Side-chain swaps in a minibinder against UPF0237 protein BL1209.1

The target is UPF0237 protein BL1209.1 from Bifidobacterium longum.

Target sequence: MNKAIITVVGQDTVGIIARVCTYLSQHNVNVLDISQTIIDGYFNMMMIVDYANADKDFGAMVGNLEDLGDDIGVRIRCQREEIFTKMHRI

Starting binder sequence: GKEELAREIARGGLKAMWATHEELFRTFRRLAAKKGLTRAEVEEFRERAEMFLDVLGELLPPGDPEPISLIEDLRRIYEINIRVLEKRLQ

In silico complex, binder last:
Amino acid sequence: MNKAIITVVGQDTVGIIARVCTYLSQHNVNVLDISQTIIDGYFNMMMIVDYANADKDFGAMVGNLEDLGDDIGVRIRCQREEIFTKMHRI
Amino acid sequence: GKEELAREIARGGLKAMWATHEELFRTFRRLAAKKGLTRAEVEEFRERAEMFLDVLGELLPPGDPEPISLIEDLRRIYEINIRVLEKRLQ
């Protein structure tokens, strides 16, 4: 219910992880899992986060993270866990 | 196979999706580090990655931009992985 996936992809630059995690910490978003690497200068990170205690709603978090991504020069997107609970049997 | 993976992800949701991604990434790391990497091994990785993306495309809501964005980001990651492996075949 209060979990989301955050994807961060783009050209590797200094401070991507620090800036994303600082935003999450400042707004009470807890990181549950993280998978991150850099391949041929391409930064990629996926996170599962818990925003149950966040001081911003999901829509605001999405917009703020997208804006942060624009400032850094990477693409940051958020997907609610609910996209997986809406999957139906084929 | 594909039907088995689809059932796994439909049942397990985000957790199963995350686990599948991590298995692909661990496989990539093993292949990237091994001596004697073969074209067959690179093609097997490609097939597994494409299968995962196809399953996500079938299971996730097709009209929702969130699933499309996730699938696009994962595709970029795996395409870069494959490029690195193909470079090592040379």
């Amino acid at each position: 219910m209060n979990k989301a996936i955050i994807t961060v992809v783009g050209q590797d630059t200094v401070g991507i992880i620090a800036r994303v995690c600082t935003y999450l910490s400042q707004h009470n978003v807890n990181v549950l899992d993280i998978s991150q690497t850099i391949i041929d200068g391409y930064f990629n990170m996926m996170m599962i986060v818990d925003y149950a205690n966040a001081d911003k709603d999901f829509g605001a978090m999405v917009g703020n993270l997208e804006d942060l991504g624009d400032d850094i020069g990477v693409r940051i997107r958020c997907q609610r866990e609910e996209i997986f609970t809406k999957m139906h049997r084929i | 196979g594909k039907e088995e993976l689809a059932r796994e992800i439909a049942r397990g949701g985000l957790k199963a999706m995350w686990a599948t991604h991590e298995e692909l990434f661990r496989t990539f790391r093993r292949l990237a580090a091994k001596k004697g990497l073969t074209r067959a091994e690179v093609e097997e990785f490609r097939e597994r990655a494409e299968m995962f993306l196809d399953v996500l495309g079938e299971l996730l809501p097709p009209g929702d931009p969130e699933p499309i964005s996730l699938i696009e980001d994962l595709r970029r990651i795996y395409e870069i992985n494959i490029r690195v492996l193909e470079k090592r075949l040379q």

All structures here are predicted by computer, and each outcome is calculated from the modelled interface, not measured.

The first candidate makes the binder swap Trp18→Val and ranks about level with the start. From helix 2, tryptophan spreads over the target's Asp33, Ile34, Ser35, Met46, Met47 and Ile48, whereas valine reaches only Ile48. New backbone hydrogen bonds to target His88 elsewhere may offset the loss. The starting sequence remains the working design.

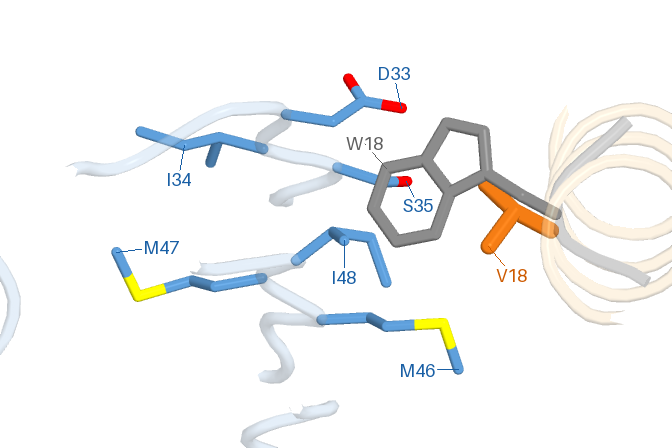
Trp18→Val beside target Asp33 to Ser35 and Met46 to Ile48, with the old side chain gray, the new one orange and target residues blue. These views use one predicted model apiece and draw its polar contacts as dashes; the discussion ignores those that don't recur across predictions.

With Arg76→Glu, in helix 4, the modelled interaction gets stronger. Arginine lies against target Tyr42 but holds its positive charge near target Arg75. Glutamate keeps the tyrosine contact, adds a hydrogen bond to it and forms a salt bridge with Arg75. Turning repulsion into attraction probably explains the gain, and Glu76 enters the working design.

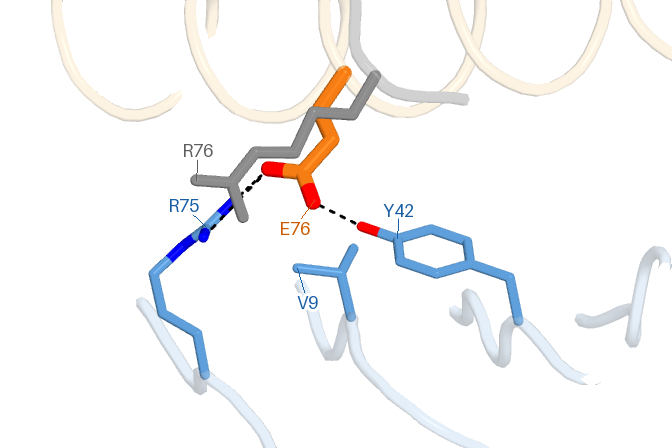
Arg76→Glu with target Val9, Tyr42 and Arg75.

Leu56→Ile, in helix 3, ranks lower. Leucine only grazes target Phe84, while isoleucine rests against target Met87, and the binder's Leu60 loses its contacts with target Ile83 and Phe84. Branching closer to the backbone may disturb this hydrophobic cluster. Leu56 stays.

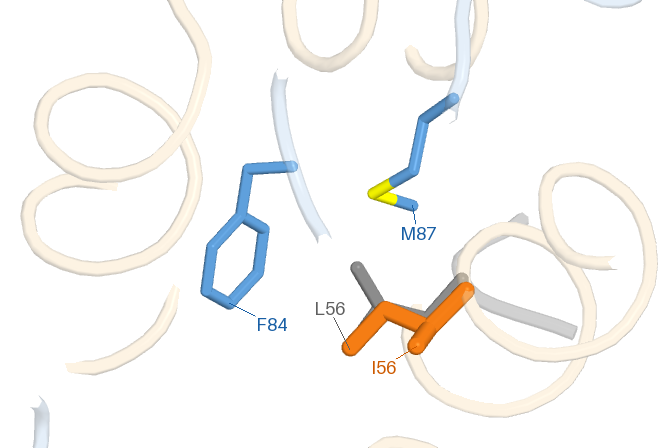
Leu56→Ile with target Phe84 and Met87.

Asn81→Gln, in helix 4, leaves the modelled interaction essentially unchanged. The longer amide settles against target Ile39, which asparagine hardly reaches, but the binder's Glu76 loses touch with target Tyr42. These changes may cancel, or neither may matter much. The swap is not kept.

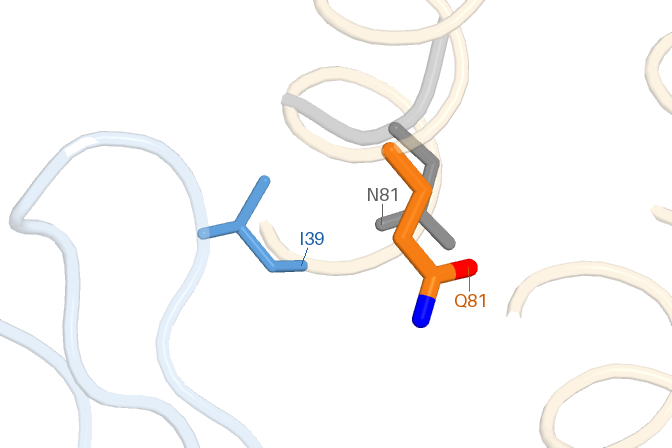
Asn81→Gln with target Ile39.

Trp18→Val, now made alongside Glu76, ranks about the same as the working design. The broad tryptophan footprint again shrinks to target Ile48, while the neighbouring binder residue Met17 picks up target Met46, perhaps covering part of the vacated surface. Trp18 is retained.

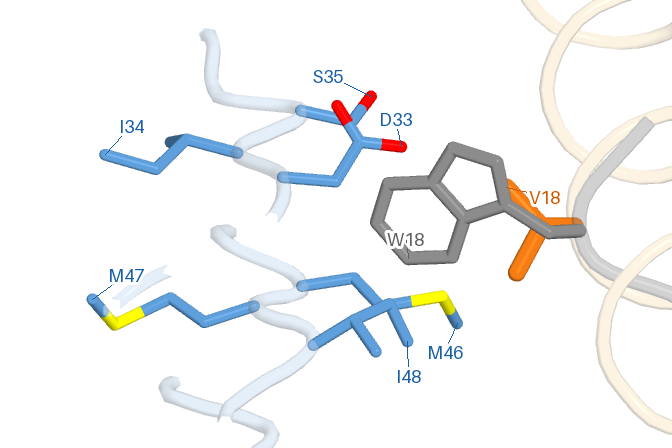
Trp18→Val with target Asp33, Ile34, Ser35, Met46, Met47 and Ile48.

The modelled interaction gets weaker with Glu76→Val. Valine still touches target Tyr42, but its hydrocarbon side chain can neither hydrogen-bond to it nor pair with target Arg75. This suggests that glutamate contributes an attraction of its own, beyond removing arginine's positive charge. The working design keeps Glu76.

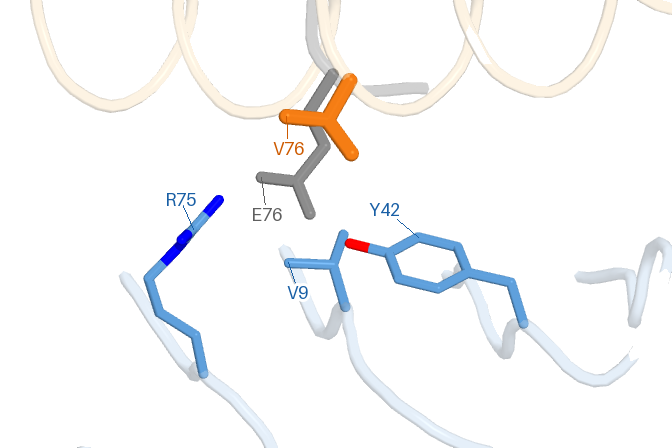
Glu76→Val with target Val9, Tyr42 and Arg75.

The candidate carrying Gly13→Leu, in the loop before helix 2, ranks far lower. Leucine presses against target Phe84 and Met87, which glycine merely brushes. Meanwhile the binder's Leu59 loses its contacts with target Met87 and Ile90 and its backbone hydrogen bond with target His88. The added bulk probably displaces the target's C-terminal tail, so a local gain in contact costs interactions nearby. Gly13 stays.

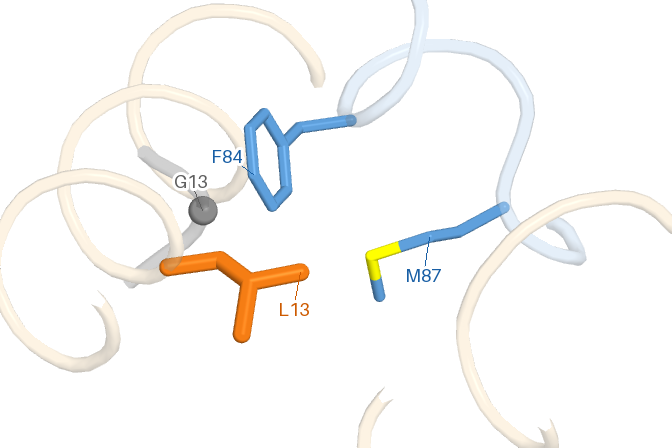
Gly13→Leu with target Phe84 and Met87.

Asp73→Gln, in helix 4, makes no appreciable difference to the ranking. Aspartate hydrogen-bonds to target Thr7 and forms salt bridges with target Arg75 and Arg77. Glutamine gives up the bridges but hydrogen-bonds to Arg75 and to Thr7's side chain and backbone, and touches target Val9 and Arg77. A negative charge therefore seems dispensable here, although Asp73 remains in the working design.

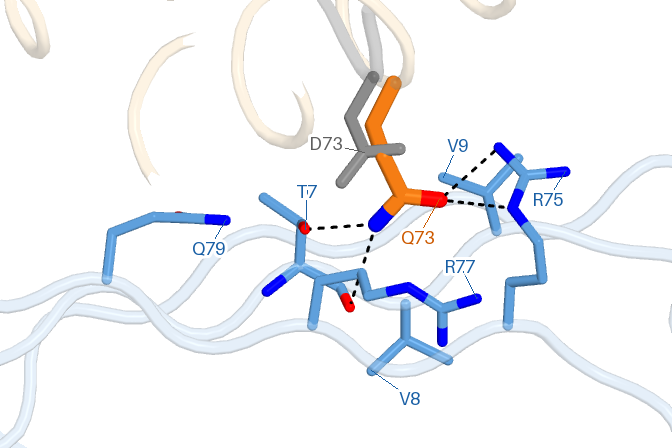
Asp73→Gln with target Thr7, Val9, Arg75 and Arg77.

Ser69→Gln, also in helix 4, strengthens the modelled interaction. Serine touches target Arg77, makes a backbone hydrogen bond with it and hydrogen-bonds to target Gln79. Glutamine simply lies against Arg77, so the contacts do not explain the improvement. Its greater tendency to form a helix is one possible reason. Gln69 is carried forward.

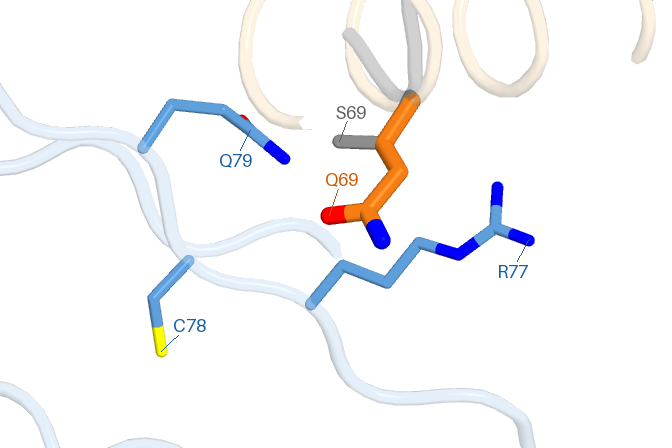
Ser69→Gln with target Arg77, Cys78 and Gln79.

Farther along helix 4, Ile80→Met ranks level with the working design. Both the branched isoleucine and the flexible methionine lean on target Tyr42, suggesting that either hydrophobic shape suits this aromatic neighbour. Ile80 is retained.

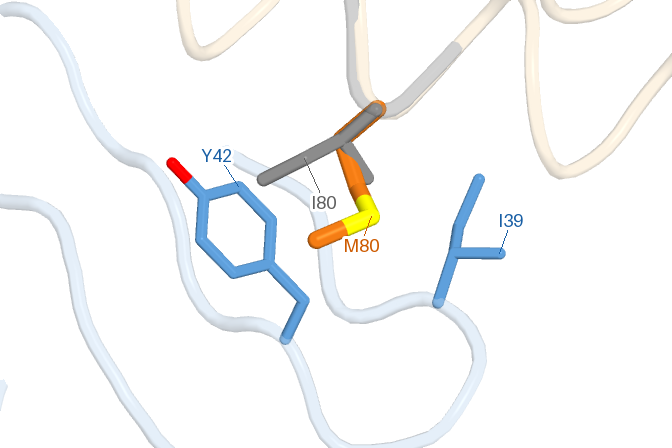
Ile80→Met with target Ile39 and Tyr42.

Ile77→Gln, in the same helix, gives a weaker modelled interaction. Isoleucine contacts Val9, Asn44 and Met46 on the target's strands, and glutamine keeps Val9 and Asn44 but loses Met46. The likely cost is placing a polar amide on a largely hydrophobic patch without a hydrogen bond to the target in return. Ile77 stays.

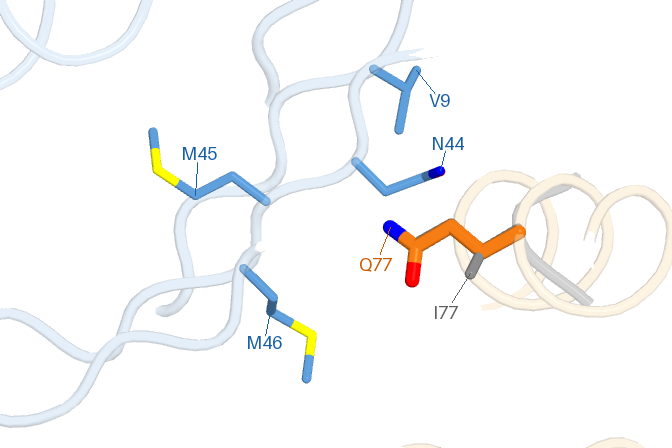
Ile77→Gln with target Val9, Asn44, Met45 and Met46.

A candidate with Phe25→Gln, in helix 2, ranks higher. Phenylalanine rests against target Thr37, whereas glutamine hydrogen-bonds to it, and an amide plausibly suits this hydroxyl-bearing site better than a nonpolar ring. Elsewhere, target Asp40 trades its salt bridge with binder Lys87 for one with binder Arg88, which may also contribute. Gln25 joins the working design.

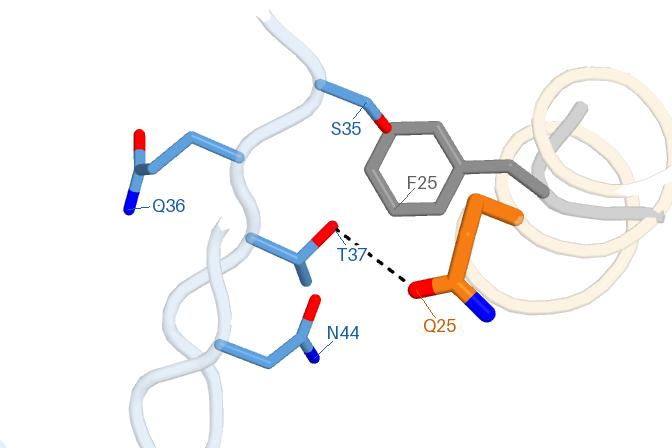
Phe25→Gln with target Ser35, Gln36, Thr37 and Asn44.

On this background, Trp18→Val leaves the modelled interaction about as strong as before. Valine again holds only target Ile48, and the binder's Leu70 and Leu74 lose target Ile5 and Met46, respectively, while its Gln25 gains a hydrogen bond to target Asn44. The repeated tie suggests that tryptophan contributes less than its footprint implies, for reasons the contacts leave unclear. Trp18 remains.

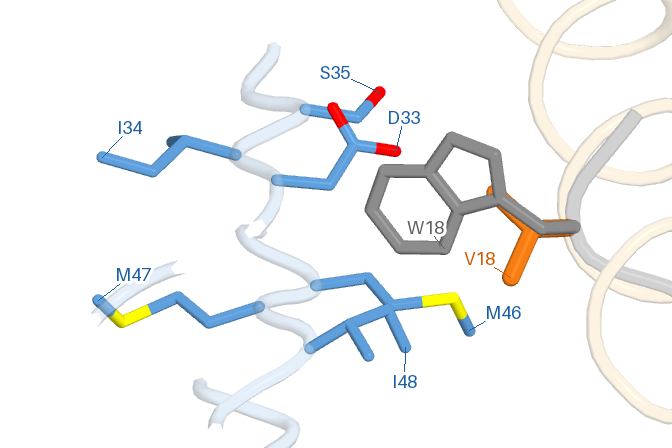
Trp18→Val beside the target segments Asp33 to Ser35 and Met46 to Ile48.

Asp73→Ser ranks slightly higher and is kept. In the working design, aspartate forms salt bridges with target Arg75 and Arg77 but now touches target Thr7 without a hydrogen bond. Serine supplies that bond and gives up the bridges, while binder Gln25 shifts its hydrogen bond from target Thr37 to Asn44. Together with the glutamine result, this suggests that a neutral partner for Thr7 can replace the charge at binder position 73.

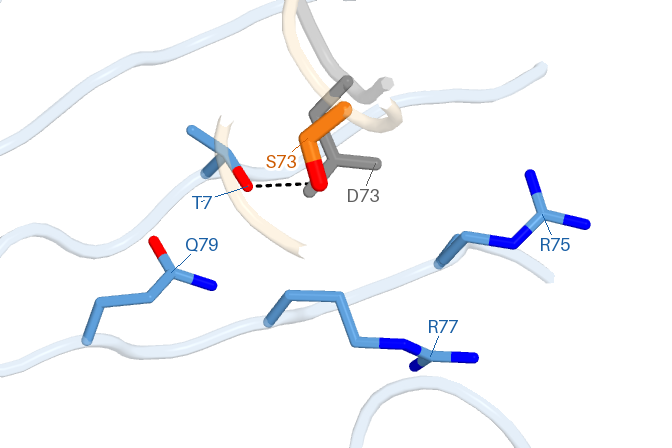
Asp73→Ser with target Thr7, Arg75, Arg77 and Gln79.

The best design overall combines Phe25→Gln, Ser69→Gln, Asp73→Ser and Arg76→Glu. It ranks far higher than the start, and its interface is predicted with confidence.

Final binder sequence: GKEELAREIARGGLKAMWATHEELQRTFRRLAAKKGLTRAEVEEFRERAEMFLDVLGELLPPGDPEPIQLIESLREIYEINIRVLEKRLQ

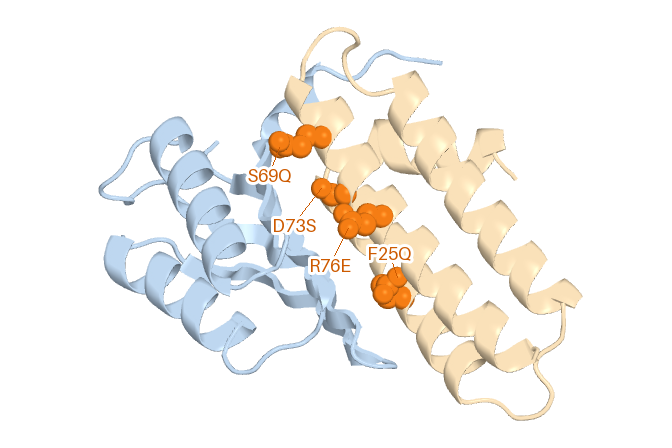
The whole final complex, with the target pale blue, the binder pale orange and side chains that differ from the start as orange spheres.

Against this target, the predictions favor a hydrophobic core with well-matched polar residues around it. The binder's Leu14, Met17, Leu60 and Leu70 gather around target Phe84, its Ile9 and Leu59 meet target Met87, and its Glu66 pairs with target Arg80, although no swap tests these positions. Binder position 77 does better with isoleucine than glutamine against target Val9. Position 80 accepts isoleucine or methionine, and position 18 tryptophan or valine.

Among the binder's polar positions, the predictions favor glutamate at 76 opposite target Arg75, glutamine at 25 near target Thr37 and Asn44, glutamine at 69 and, by a small margin, serine at 73 beside target Thr7. They disfavor a positive or nonpolar side chain at 76 and isoleucine in place of Leu56. Above all, they favor keeping glycine at 13, where a bulky side chain appears to crowd the target's tail.